# A Helical Minibinder Against a MazG Domain

A phenylalanine sits on a loop near the end of the target chain, just after a leucine and a glycine. This aromatic residue and the helices near it form the site considered here, on the NTP pyrophosphohydrolase MazG putative catalytic core domain-containing protein. The binder is a three-helix minibinder of 71 residues.

Target sequence: MNIEQHAFLKLGEECTEVAMLCSKIIQFGIDSEYEGKTNRARLIAELNDIMGCLLNLRVHTDFDFVEDREEVWKKFEKMEKFRKMSEELGFVAK

Starting binder sequence: DMPTEFAIWLLSEMKAFFENLRDAYAATGDDPEQIEPFEENIAILSDLIAELRNGGDPEEVAQEFRERLLS

Backbone model:
């Protein structure tokens, strides 16, 4: 495995950790404690770890992520649309 | 038919989320008790998707979803 492959592997591993934590938050709540920490505190730490993985990619590869605020807003508007549709059908509570 | 297609899409996305997590958890060799909640959710979502495909009412399926998945 070269250094570029390793950098992408680390990002992938961290994304998996975030996804698993989201599942635990859905199941037990964001302020539920496990081994002395809340899921809220763990999620903050994992999101910072993802940012660290992005820095690692910038340092060791030619991949340089720069946030696109227009794409971020576009994604948020799409999620709001689907949330409202989900509310209308009753899949999401008000 | 739009409400039915949207409901199937939504439940299918949720099912895929839990399937991917189950498979990732199994590959790491973690504790089997951590997989059971994913398997339970996958089974419930499969049932609800099948109900919709058989002509079930999306609003009734949404109520079953709330009772079975989030209770």

However plausible they seem, all structures and binding outcomes here are computed, not measured. Each variant carries one substitution and is compared with the template, the best design up to that point. The first template is the starting binder, which cannot be placed on the target with confidence.

## The first helix of the binder

The first variant substitutes Y to W at position 25, in the binder's first helix, where no contacts can be assigned to the tyrosine. As a binder, it is predicted to be on par with the template. Its placement remains uncertain, so the structure offers no explanation, and the tyrosine stays.

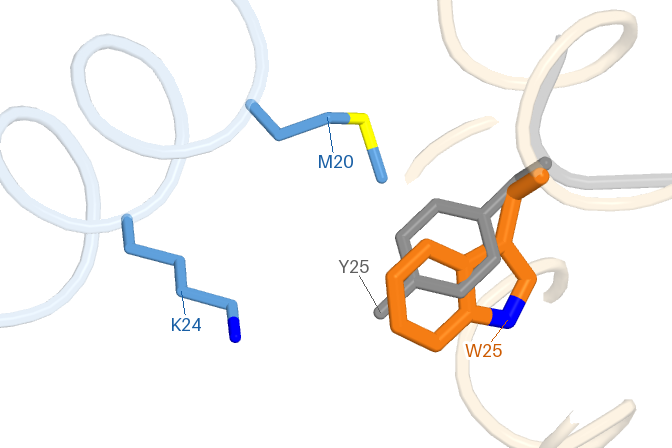
Y to W at binder position 25, with the old side chain in gray, the new one in orange, and target residues M20 and K24 in blue. Only one of the repeated predictions is pictured each time, with dashes for its possible hydrogen bonds; the text goes by what most predictions agree on, which may be fewer bonds.

Near the start of the same helix comes F to Y at position 6, where the phenylalanine likewise has no reliable contacts. For this variant, the modelled interface binds better. The binder now takes a definite position, with Y6 resting against target residues F82, M85, S86 and L89 and forming hydrogen bonds to S86 and the backbone of F82. Tyrosine differs from phenylalanine by a single hydroxyl, which probably fixes the ring in place by pairing with polar groups in an otherwise greasy patch. This variant becomes the template.

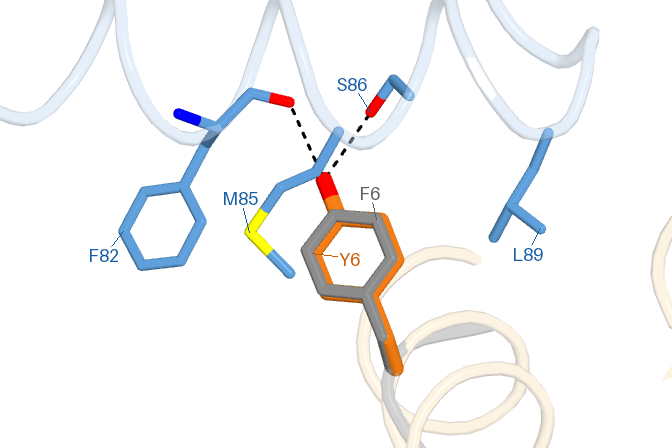
F to Y at binder position 6, with target residues F82, M85, S86 and L89.

## The loop phenylalanine and the flanking helices

In the binder's third helix, F to I at position 65 replaces a ring that lies against target F91. The calculations indicate that this substitution disfavors complex formation. The variant has no dependable placement on the target. A shorter, branched side chain may be a poor replacement for the contact between two aromatic rings, and F65 is retained.

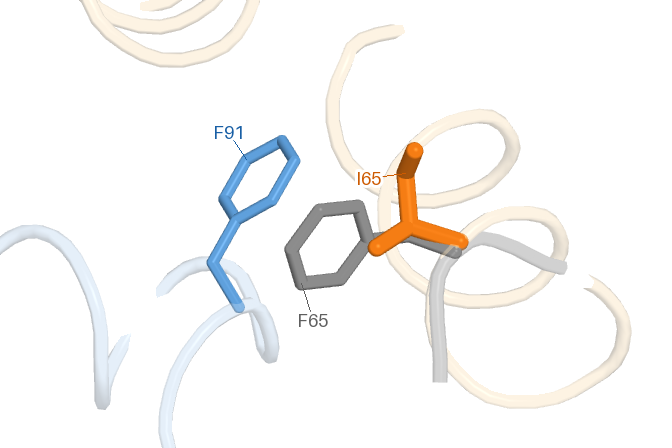
F to I at binder position 65, beside target F91.

At the binder's amino terminus, M to V at position 2 shortens a residue that only grazes target M85. Variant and template are predicted to bind about equally. The valine makes no lasting contact with the target, which suggests that the methionine contributes little. The template is unchanged.

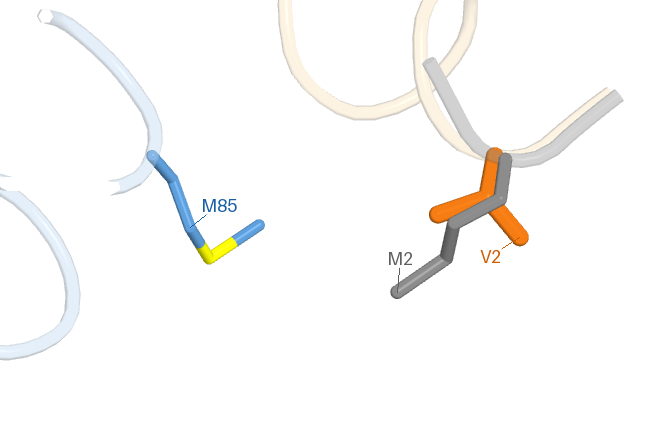
M to V at binder position 2, with target M85.

In the binder's second helix, F to Y at position 38 adds a hydroxyl to a ring resting on target S23. What follows for predicted binding is no net effect. The tyrosine forms a hydrogen bond to S23, but this may only repay the cost of taking both hydroxyls away from water. The template keeps F38.

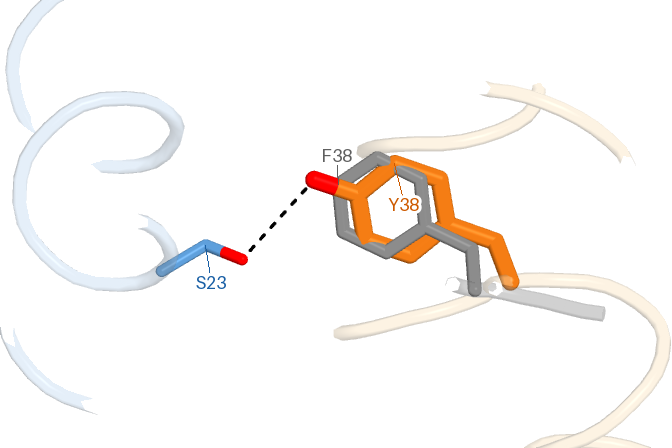
F to Y at binder position 38, beside target S23.

Another variant substitutes M to Y at position 2, again replacing the methionine that brushes target M85. It is expected to be about as good a binder as the template. The tyrosine does settle against M85, yet neither less contact nor more shifts the outcome, so this position appears to be peripheral. M2 remains.

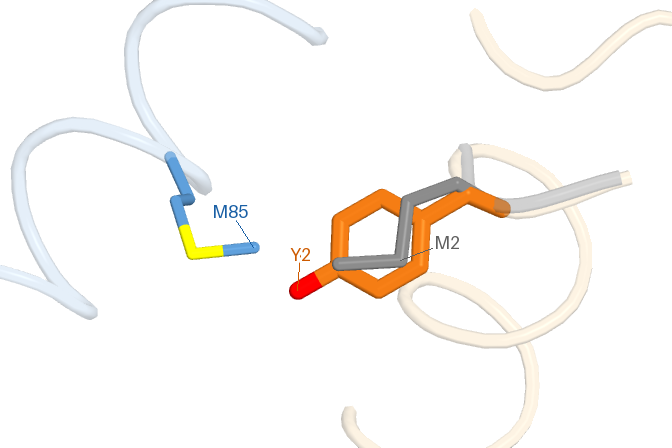
M to Y at binder position 2, with target M85.

## The surface from E88 to F91

Early in the binder's third helix, E to R at position 59 reverses the charge of a residue in slight contact with target E88 and L89. The interface of this variant binds better in the model. The arginine lies against L89. A likely reason is that the substitution removes a negative charge near the acidic E88 while giving the leucine a better packing partner. R59 joins the template.

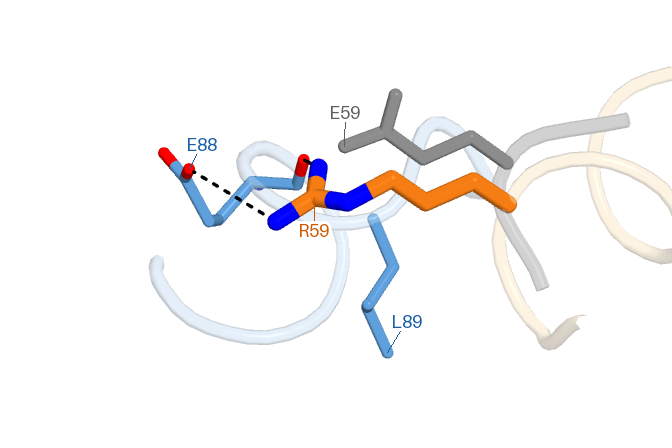
E to R at binder position 59, with target E88 and L89.

In the binder's first helix, L to K at position 11 replaces a leucine that presses on target F91. By calculation, the substitution strongly disfavors complex formation. The binder can no longer be positioned reliably. Lysine probably brings a charge into a hydrophobic cluster, where it loses water and finds no partner in return. L11 is kept.

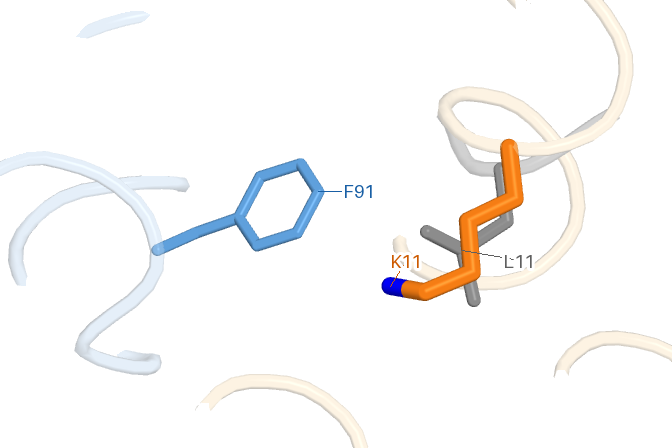
L to K at binder position 11, with target F91.

The substitution F to I at position 65 recurs, now on the template containing R59, where the phenylalanine still meets target F91. Set against this template, the variant is predicted to bind more weakly. This time the complex is well defined, and the isoleucine reaches F91. Binder residues F17, L21 and V61 gain contacts with target I26, S23 and F91, respectively, while binder Y6 loses its packing against target S86. The interface seems to shift around the smaller residue without recovering what the ring supplies, and F65 again stays.

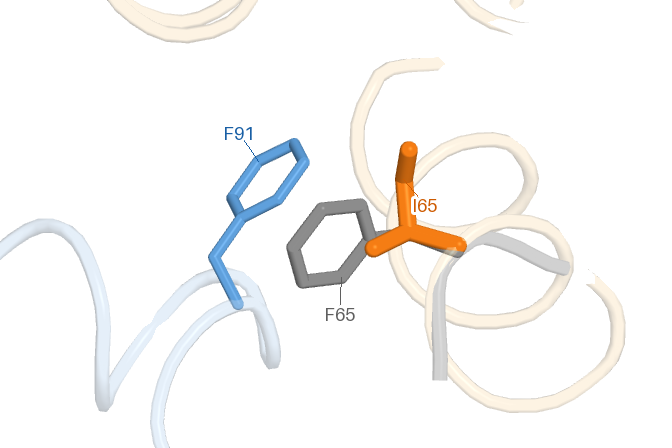
F to I at binder position 65, shown with target F91.

## The helical face from A19 to I26

In the binder's first helix, L to I at position 21 alters a side chain that covers target A19 and M20. The computed consequence for binding is no net change. Isoleucine preserves both contacts and adds one with target S23. The two isomers presumably offer similar hydrophobic surface, and the template keeps its leucine.

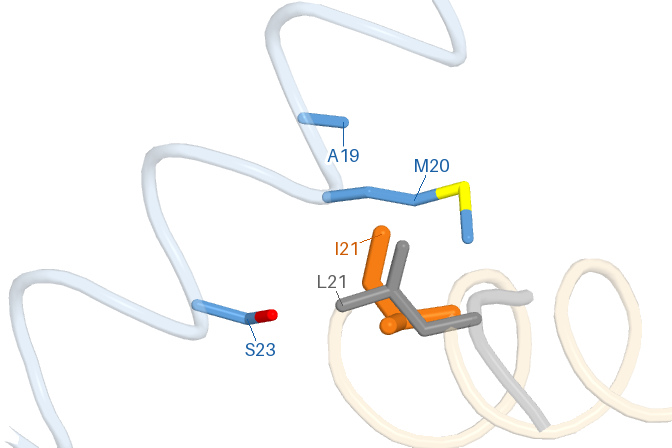
L to I at binder position 21, with target A19, M20 and S23.

At the end of the binder's third helix, L to F at position 70 enlarges a residue that leans on target I26. The result is predicted to be a better binder than the template. The phenylalanine has the same partner, so the contacts alone do not explain the gain, although a broad ring may cover the isoleucine more fully. F70 is carried forward.

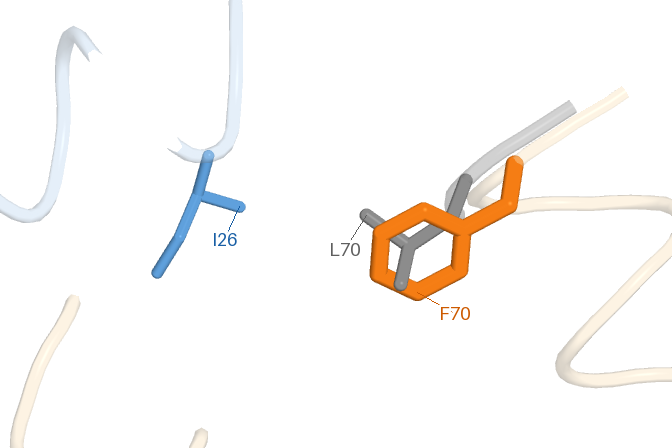
L to F at binder position 70, beside target I26.

## Prolines at the rim

At the start of the binder's first helix, P to L at position 3 replaces a proline that just reaches target L89. For this variant, the modelled interface binds worse. The leucine makes fuller contact with L89, so the cause probably lies elsewhere, perhaps in the loss of a rigid residue well suited to starting a helix. P3 is retained.

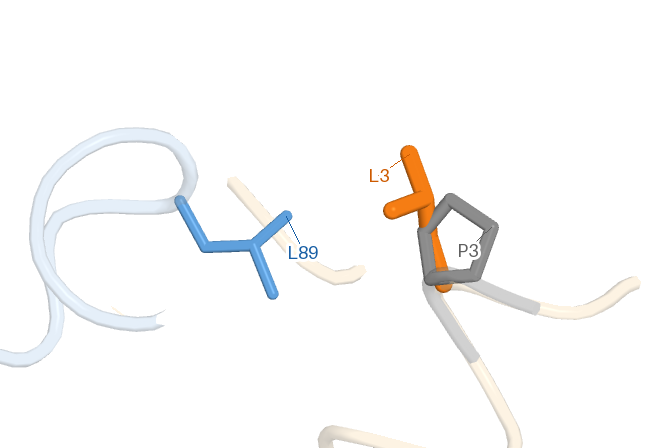
P to L at binder position 3, with target L89.

In the binder's second helix, P to Q at position 37 replaces a proline in glancing contact with target Q27. The calculations indicate that this substitution favors complex formation. The glutamine touches Q27 just as lightly, leaving the gain unexplained by contacts. Proline lacks the amide hydrogen that helical hydrogen bonding requires, so glutamine may give this helix a more regular shape. Q37 enters the template.

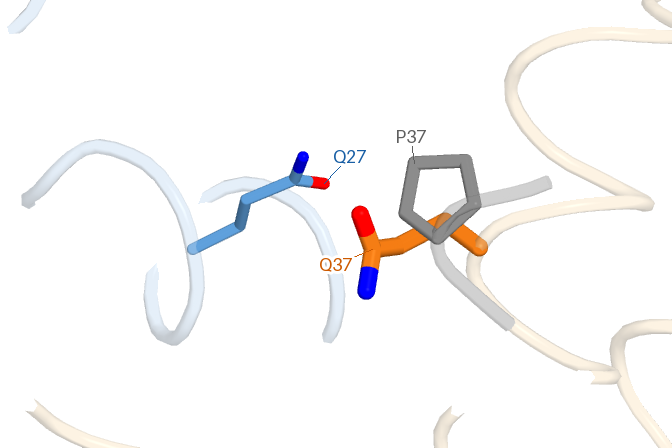
P to Q at binder position 37, with target Q27.

At the head of the binder's third helix, P to W at position 58 replaces a proline that skims target L89 and F91. Of variant and template, the variant is expected to bind more weakly. The tryptophan lies on L89, as does binder P3, while binder R59 loses its packing there. The large indole may displace a useful neighbor, or the helix may miss the proline at its start. P58 stays.

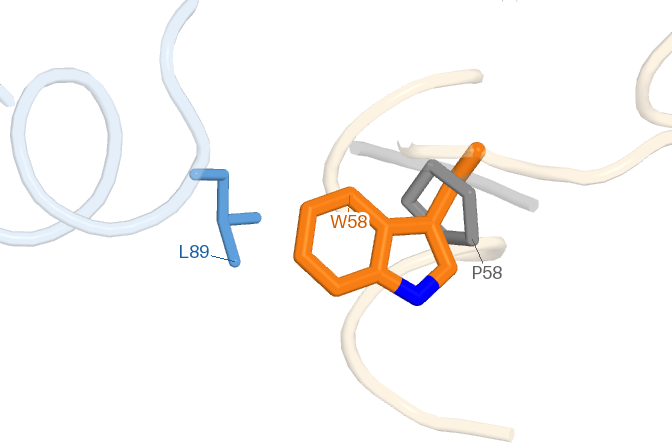
P to W at binder position 58, with target L89 and F91.

## Around target M20

Late in the binder's first helix, A to L at position 24 extends a residue that scarcely reaches target T16 and M20. No net effect on binding is predicted to follow. The leucine makes firmer contact with both residues, but perhaps at a spot too exposed for the added surface to count. The template keeps A24.

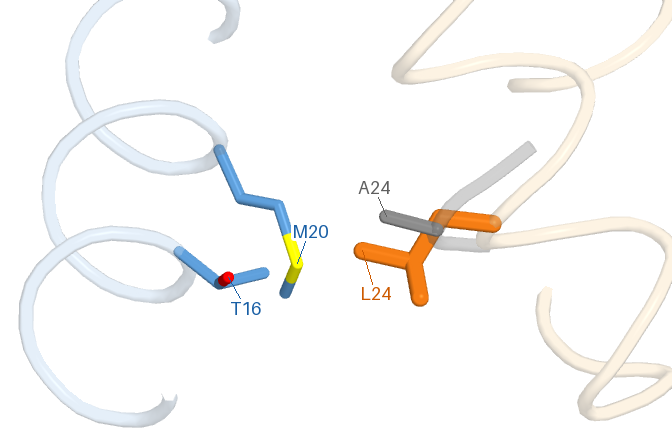
A to L at binder position 24, with target T16 and M20.

One residue along, Y to A at position 25 removes a ring that, in the present template, rests on target M20. The model makes this variant a better binder than the template. The alanine is only just in touch with M20. A bulky residue here may keep the rest of the binder from seating well, which would also fit the lack of benefit from tryptophan, though that comparison involves uncertain structures. A25 is adopted.

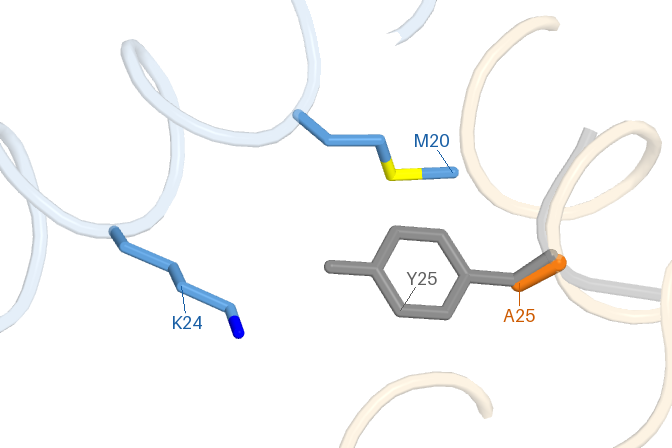
Y to A at binder position 25, with target M20 and K24.

## Beside target E88

In the binder's third helix, R to H at position 59 replaces an arginine that now both lies against target L89 and donates a hydrogen bond to the backbone of target E88. The interface of this variant is predicted to bind no differently. Histidine keeps the L89 contact without the hydrogen bond. Since it is mostly uncharged at neutral pH, arginine's advantage over glutamate probably comes from packing and the absence of negative charge, more than from positive charge. The template retains R59.

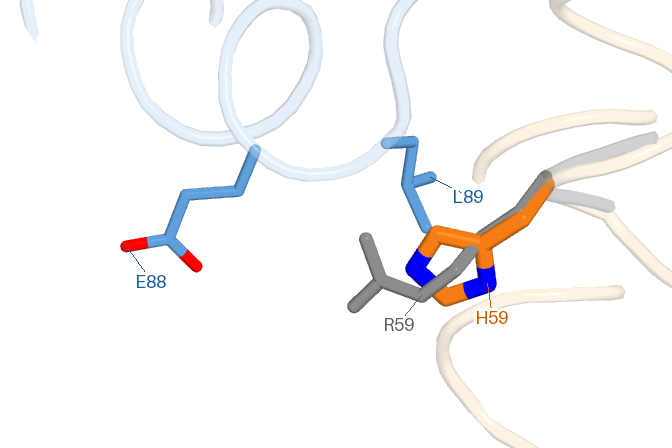
R to H at binder position 59, with target E88 and L89.

## The interface as a whole

The best design carries F to Y at position 6, Y to A at position 25, P to Q at position 37, E to R at position 59 and L to F at position 70. It is predicted to bind far better than the starting binder, and its interface is modelled with confidence.

Final binder sequence: DMPTEYAIWLLSEMKAFFENLRDAAAATGDDPEQIEQFEENIAILSDLIAELRNGGDPREVAQEFRERLFS

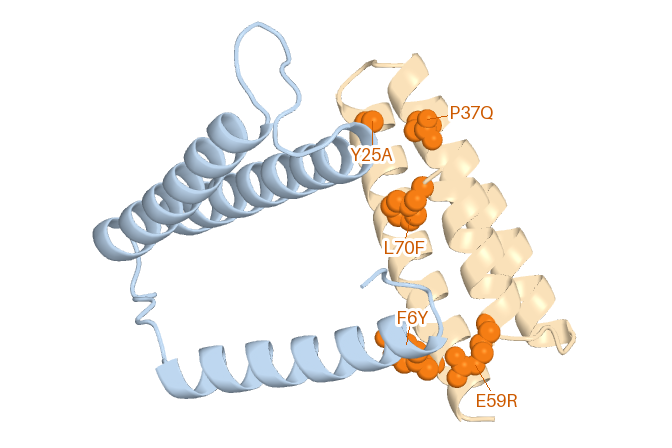
The whole final complex, with the target in pale blue, the binder in pale orange, and the side chains that differ from the start as orange spheres.

The predictions favor a binder that surrounds target F91 with nonpolar side chains, here A7, L10, L11, A62 and F65. Among those varied, position 11 prefers hydrophobic leucine to lysine, and position 65 an aromatic ring to isoleucine. Binder R66 adds a hydrogen bond to the backbone of the neighboring target G90.

Along the target helix from F82 to L89, the predictions favor tyrosine at binder position 6, which combines packing with hydrogen bonds, while binder W9 lies against F82. Target L89 is also met by binder P3 and by position 59, where arginine or histidine serves. On the other target helix, binder F17, L21, F38 and F70 together cover A19, M20, S23 and I26. Phenylalanine is preferred to leucine at position 70, and positions 21 and 38 accept close relatives. Nearby, a small residue suits binder position 25, and glutamine suits position 37.

The predictions argue most strongly against a charge at binder position 11, and also against an acid at position 59 or large hydrophobic replacements for the prolines at positions 3 and 58. Extra contact at the rim, as at binder positions 2 and 24, brings no expected gain by itself.